Designing a minibinder against an Aeromonas monooxygenase

How can a small helical protein hold on to a surface that mixes charged side chains, small nonpolar ones and exposed backbone? That is the problem posed by this site on an antibiotic biosynthesis monooxygenase from Aeromonas, where a helix runs into a loop beside a strand. All structures and binding effects here are computed, and however plausible, none has been measured.

Target sequence: MSTVIVIARLVAQPGQGESLHRALQPLMEATRAEPGCLAYDLHQERDNPDAWMLFERWESDAALAAHNQAPHLAHFATTFGATLVERDVRYYHPLSR

Starting binder, 72 residues: SEAEKLAELQLEKARAKLRKVAENGDEEIANAKFNRVKEMVKAGASDQEIGKFLALALFFYKEAREARKAAQ

A model of the two together, with the target as the first chain:
């Protein structure tokens, strides 16, 4: 099994950055409790308060697949997530330290 | 200090709850959940918040483990 890195950039509608931050809290709490979640770290863009980035580490492709089917992700995706003006999710293989 | 002793106790409780996960050979999972508890303690999380996180983590772990066995 190999670790998967995910970087997700999420941009709220203008002025909705704090609302996105709040909506992300229950998603983050549940996701961090998932067995295959090794890291789930939220960052705010320095010059755009409506833009946010999640840095994620997953134990395996299977762990990430389970997360993609999780009810807490589906809830976010169909509620606040549906209002995002940008959602850019990219997947990476870790190379070396 | 009293705060340092409380933090050490919180971490010891977390390690005890995660011991079976590590004994099952899932040390990376146990370490990840313990590291999250360390972050929560540093941020001043309550015993209730930490306990809720660990309960949820152990519940998800048990479900994932049973699913692996059922897929065999």
């Amino acid at each position: 099994m190999s670790t998967v890195i995910v970087i997700a950039r999420l941009v709220a509608q203008p002025g909705q950055g704090e609302s996105l931050h709040r909506a992300l809290q229950p998603l983050m709490e549940a996701t961090r409790a998932e067995p295959g979640c090794l890291a789930y770290d939220l960052h705010q863009e320095r010059d755009n308060p409506d833009a946010w980035m999640l840095f994620e580490r997953w134990e395996s492709d299977a762990a990430l697949a389970a997360h993609n089917q999780a009810p807490h992700l589906a809830h976010f995706a169909t509620t606040f997530g549906a209002t995002l003006v940008e959602r850019d999710v990219r997947y990476y293989h870790p190379l070396s330290r | 200090s009293e705060a340092e002793k409380l933090a050490e106790l919180q971490l010891e409780k977390a390690r005890a709850k995660l011991r079976k996960v590590a004994e099952n050979g899932d040390e990376e999972i146990a370490n990840a959940k313990f590291n999250r508890v360390k972050e929560m303690v540093k941020a001043g999380a309550s015993d209730q918040e930490i306990g809720k996180f660990l309960a949820l983590a152990l519940f998800f772990y048990k479900e994932a483990r049973e699913a692996r066995k059922a897929a065999q």

The binder faces the target with its second and third helices. Each candidate is made from the incumbent, the best design so far, and compared with it. Substitutions are always in the binder.

Binder R36, in helix 2, lies against target R32 despite their shared positive charge. Would dropping R36->N from the panel mean missing a better binder?

Result: No, predicted binding declines sharply, and the candidate has no reliable bound arrangement. The long arginine side chain may supply packing that outweighs the repulsion.

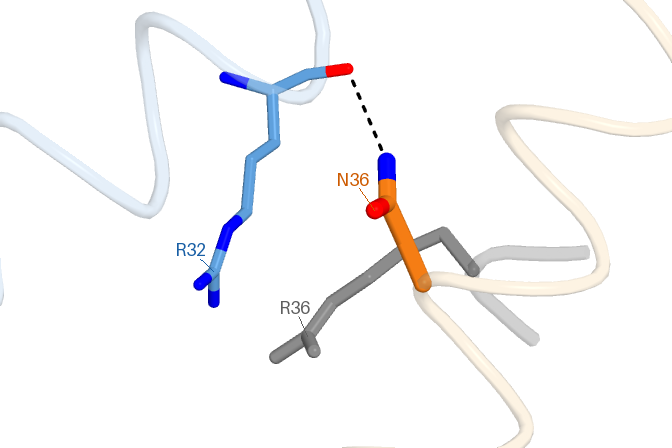
R36->N beside target R32, with the old side chain gray, the new one orange and target residues blue. Only one of the repeated predictions is pictured each time, with dashes for its possible hydrogen bonds; only those that persist from model to model count as bonds in the text.

Binder Y61, in helix 3, only grazes target P35. What does Y61->F do to binding?

Result: It greatly weakens predicted binding, leaving the placement uncertain. Only a hydroxyl is removed, and so faint a contact does not explain the loss.

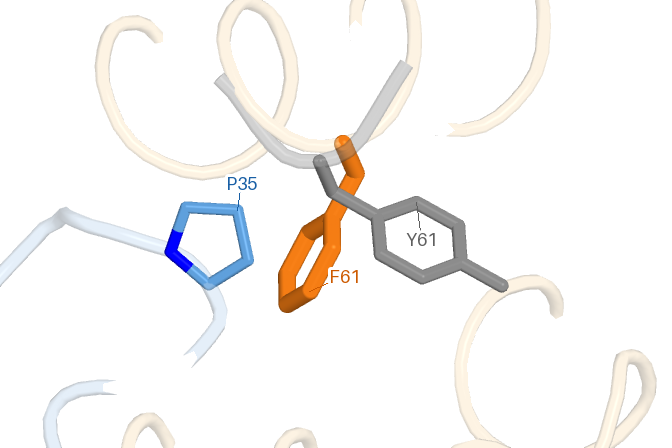
Y61->F near target P35.

In helix 2, binder A32 rests on target L38. Binder K33 hydrogen-bonds to the backbone of target R32, E34 and C37 and touches target A33 and P35. Would A32->W with K33->W tighten or loosen the grip?

Result: Loosen it greatly, by prediction, with no convincing complex. Crowding and lost hydrogen bonds are both plausible, but the two substitutions cannot be judged separately.

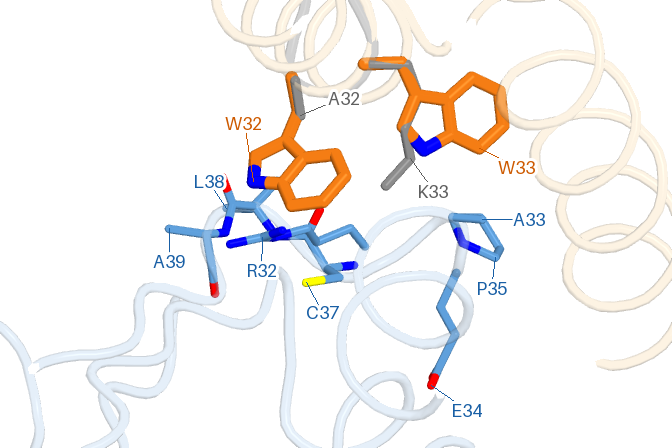
A32->W and K33->W overlaid on the earlier design's pose, near target R32, A33, P35 and L38.

Binder L56, in helix 3, sits against target A33. True or false: L56->V would outperform the incumbent.

Result: False, it is predicted to underperform badly and finds no settled position. Valine is shorter and less suited to a helix, so it may fail to cover the small alanine.

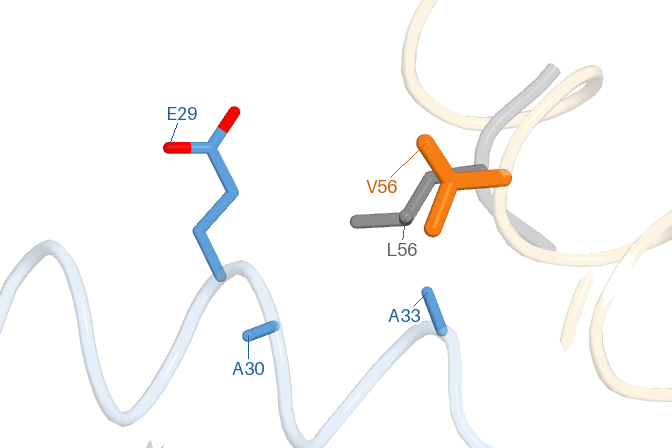
L56->V near target E29, A30 and A33.

Binder K33 donates hydrogen bonds to the target backbone at R32, E34 and C37. Where does K33->Y alone stand relative to the incumbent?

Result: Far behind in predicted binding, with no dependable docking. Lysine's ammonium group can serve several carbonyl oxygens at once, which a tyrosine probably cannot imitate.

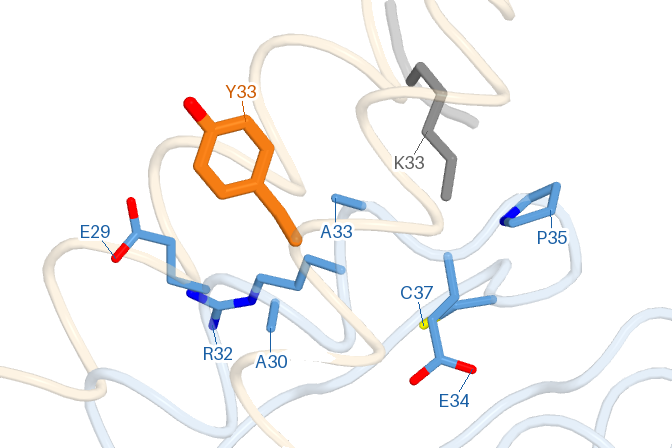
K33->Y overlaid on the earlier design's pose, near target R32, E34 and C37.

Binder F53, in helix 3, covers target R32 and A33. With F53->I, does the binder become less sticky?

Result: Yes, it is predicted to be much less sticky, and its placement is unclear. Isoleucine is also nonpolar, which suggests that the ring's reach or flat shape matters.

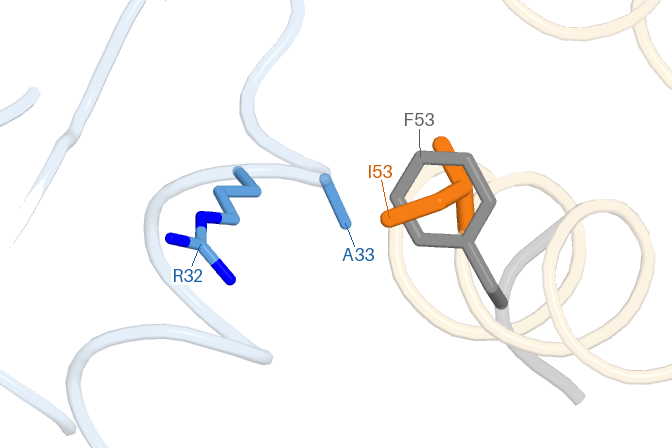
F53->I beside target R32 and A33.

Binder A55, in helix 3, has no lasting contact with the target. Would leaving out A55->E mean missing a better binder?

Result: No, predicted binding declines. The glutamate makes no lasting contact either, so the interface offers no explanation.

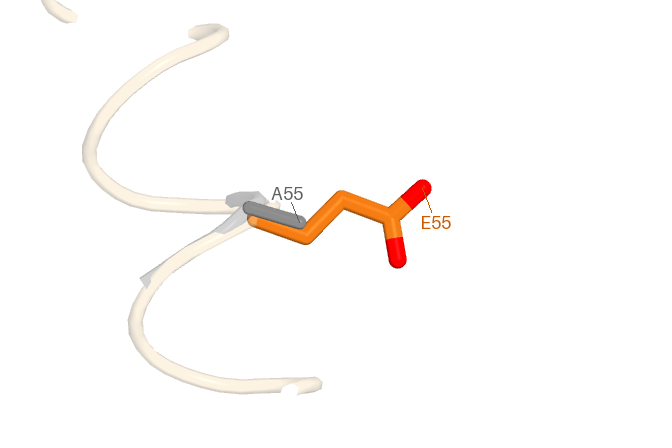
A55->E, with no target residue close enough to draw.

In helix 3, binder F53 meets target R32 and A33, while binder F60 meets target A33, E34 and H72. What does F53->M with F60->L do to binding?

Result: It weakens predicted binding severely, and no clear binding mode emerges. Losing two rings may strip away too much packing surface, though neither substitution can be singled out.

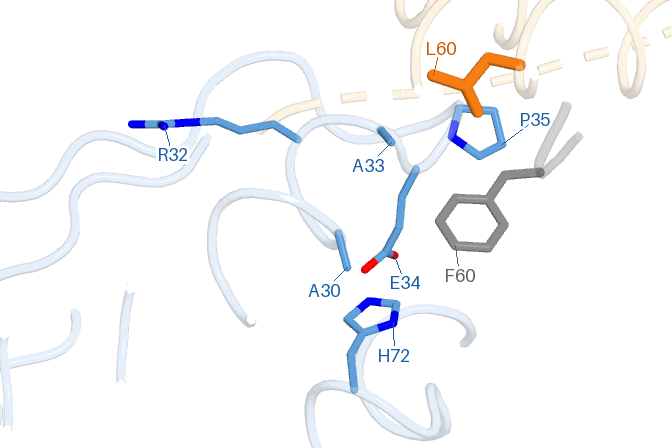
F60->L from this pair, overlaid on the earlier design's pose, near target A33, E34 and H72.

Binder E28, in helix 2, touches target L38 and lies close to the like charge of target E59. Would E28->R tighten or loosen the grip?

Result: Tighten it, by prediction, and this candidate becomes the incumbent. R28 lies against target E59 and forms a salt bridge with it, while binder F60 gains contact with target P35. Replacing repulsion with attraction is the likely benefit.

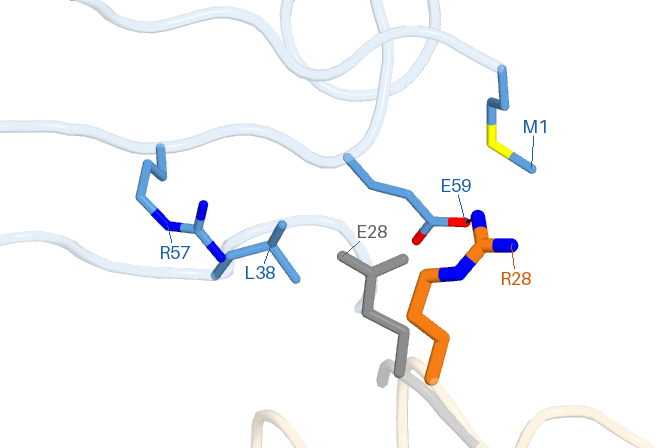
E28->R near target L38, R57 and E59.

Binder F60 now touches target A30, A33, E34, P35 and H72. One turn along helix 3, binder A64 just brushes target P35. True or false: F60->Y with A64->R would outperform the incumbent.

Result: True, it is predicted to bind better, and both substitutions carry forward. Y60 keeps target A33, E34 and P35 but gives up A30 and H72. R64 rests on target P35 and forms a salt bridge with target E59, on which binder R28 no longer packs. The new bridge may help, but the gain belongs to the pair.

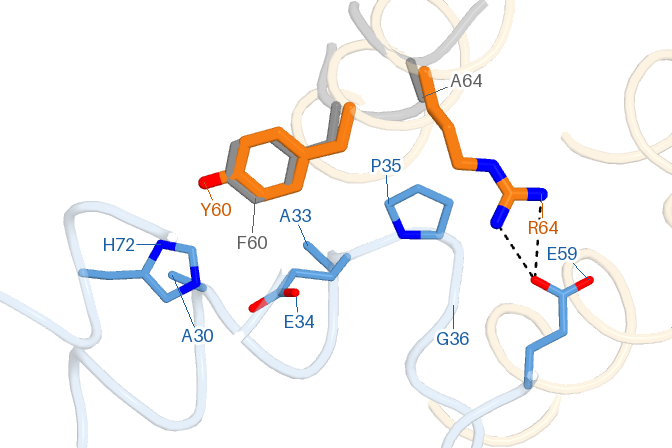
F60->Y and A64->R near target A33, E34, P35 and E59.

Binder K33 still bonds to the backbone of target R32, E34 and C37. Where does K33->N stand relative to the incumbent?

Result: Far behind in predicted binding, without a trustworthy placement. Asparagine can donate hydrogen bonds, but it is short and neutral. Together with the tyrosine result, this suggests a need for lysine's flexible reach and charge.

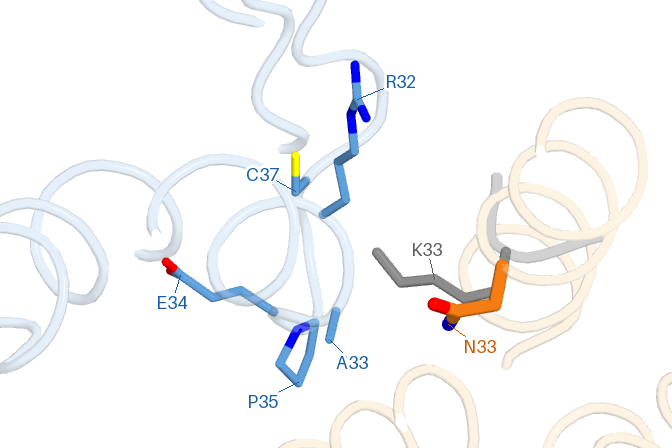
K33->N near target R32, E34 and C37.

Binder L56 remains against target A33. With L56->N, does the binder become less sticky?

Result: Yes, less sticky by prediction. N56 hardly reaches target A33, binder K33 loses its packing on that alanine, and binder Y60 loses target E34. As with valine, a shorter side chain seems to cover this spot poorly, and a polar amide is an unlikely partner for a methyl group.

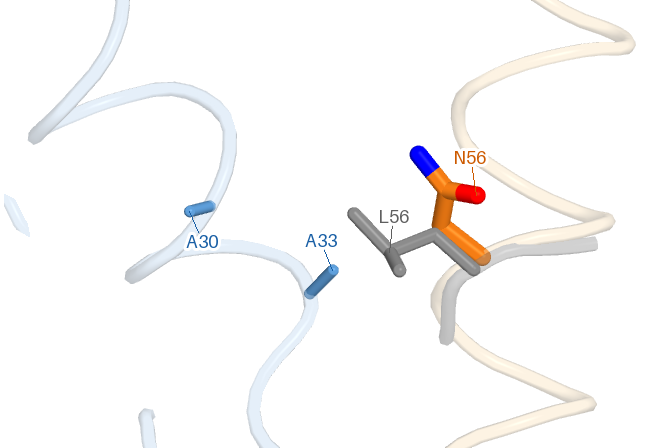
L56->N near target A30 and A33.

In this incumbent, binder Y61 rests against target P35. Would omitting Y61->F in this setting mean missing a better binder?

Result: No, predicted binding again falls steeply. F61 only skims target P35, and binder K33 loses its packing there. The hydroxyl may help position nearby side chains, although no hydrogen bond from it to the target is evident.

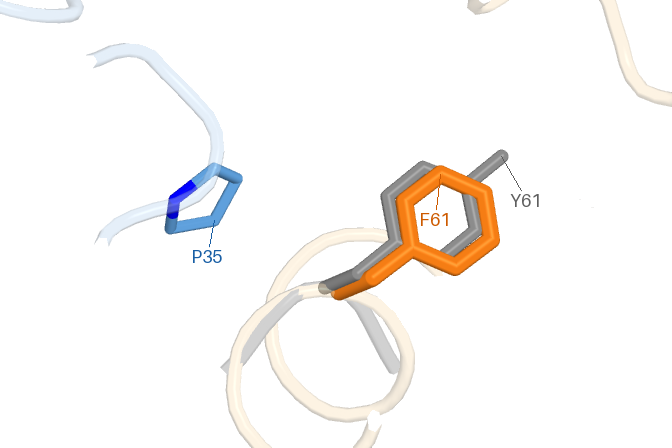
Y61->F in the updated binder, near target P35.

Binder R36 continues to lie against target R32. What does R36->M do to binding?

Result: It greatly weakens predicted binding, and the complex becomes uncertain. Methionine is fairly long, so chain length alone seems insufficient. Arginines can stack their flat guanidinium groups, which might explain why neither methionine nor asparagine serves.

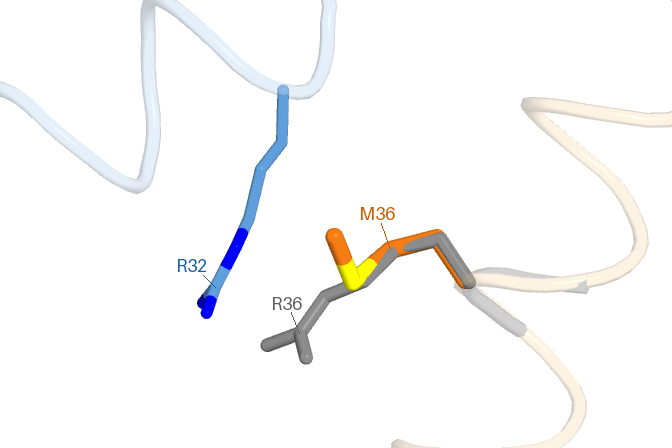
R36->M overlaid on the earlier design's pose, beside target R32.

Binder F53 still spans target R32 and A33. Would F53->A tighten or loosen the grip?

Result: Loosen it considerably, by prediction, with no well-defined complex. Alanine probably leaves a gap, consistent with the need for a broad ring that isoleucine suggested.

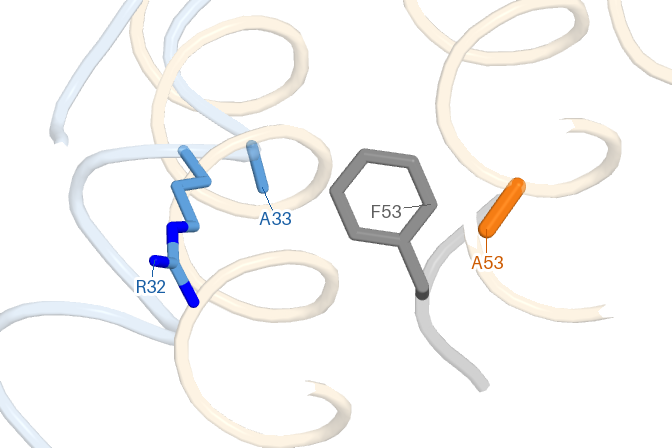
F53->A overlaid on the earlier design's pose, beside target R32 and A33.

Binder Y60 touches target A33, E34 and P35, while binder R64 touches target P35 and pairs with target E59. True or false: Y60->M with R64->E would outperform the incumbent.

Result: False, it is predicted to underperform. M60 keeps the tyrosine's contacts and adds target A30. E64 still touches target P35, but the salt bridge is gone. The charge reversal is a plausible cause, though it is not tested alone.

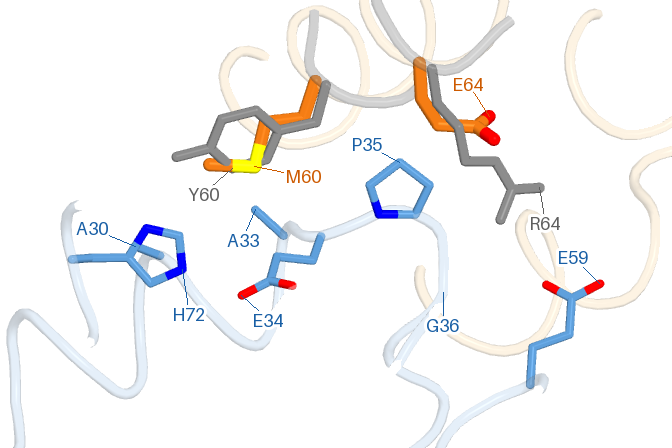
Y60->M and R64->E near target A30, A33, P35 and E59.

Binder Y61 lies on target P35. Where does Y61->V stand relative to the incumbent?

Result: Behind in predicted binding, though by less than phenylalanine. V61 keeps contact with target P35, but binder K33 again loses its own. Both replacements lack the hydroxyl and disturb the lysine, hinting that tyrosine plays a supporting role.

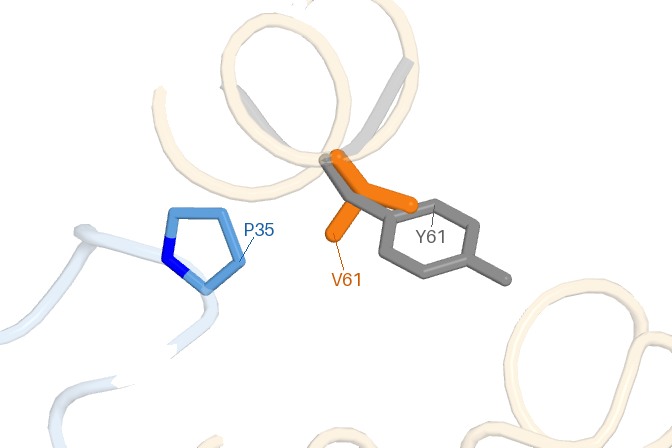
Y61->V near target P35.

With R64 in place, binder R28 makes only glancing contact with target T3, L38 and E59. With R28->L, does the binder become less sticky?

Result: No, it is predicted to become stickier, and this candidate is the new incumbent. L28 settles against target L38. With binder R64 already pairing with target E59, a nonpolar contact is probably a better use of this position.

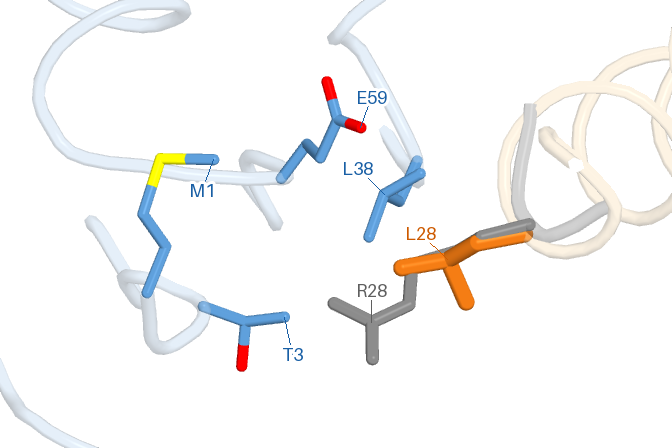
R28->L near target T3, L38 and E59.

Binder L28, early in helix 2, now leans on target L38. Would dropping L28->P mean missing a better binder?

Result: No, predicted binding declines. P28 scarcely reaches target L38, and binder I29 loses contact with target E59. Proline offers less reach and may also distort the start of the helix.

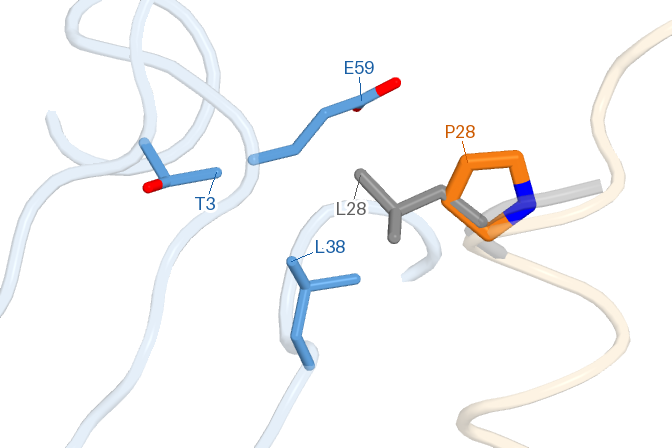
L28->P near target T3, L38 and E59.

The best design overall carries E28->L, reached by way of arginine, together with F60->Y and A64->R. It is predicted to bind far better than the starting binder, and its interface is modelled with confidence.

Final binder: SEAEKLAELQLEKARAKLRKVAENGDELIANAKFNRVKEMVKAGASDQEIGKFLALALFYYKERREARKAAQ

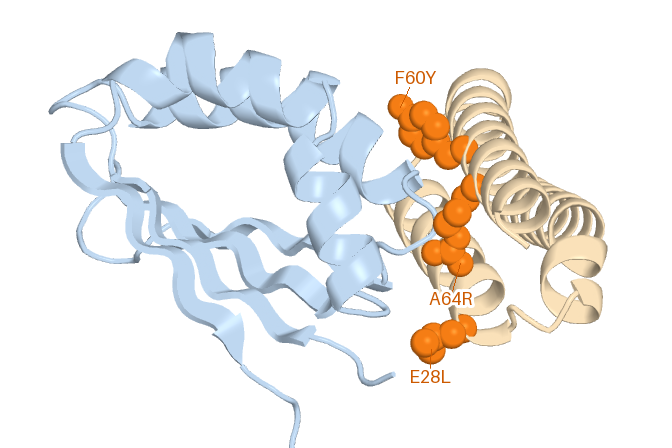
The final complex, with the target pale blue, the binder pale orange and side chains that differ from the start as orange spheres.

What does this target want? The predictions favor a lysine at binder position 33, bonding to the backbone of target R32, E34 and C37, surrounded by close packing. On the target helix, they favor binder F53 over target R32 and A33, binder L56 against target A33, and binder R36 beside target R32 despite the matching charge. Binder A32, I29 and A57 add contacts, but none is varied alone.

Around target P35, the predictions favor tyrosine at binder position 61 and the pairing of binder Y60 with R64, whose positive charge meets target E59. With that charge in place, they favor leucine at binder position 28 against target L38.

They disfavor replacing binder K33, R36 or Y61 with any of the residues tried, shrinking binder F53 or L56, and placing proline at binder position 28. Glutamate also fares poorly at binder positions 28 and 55, and at 64 when combined with M60.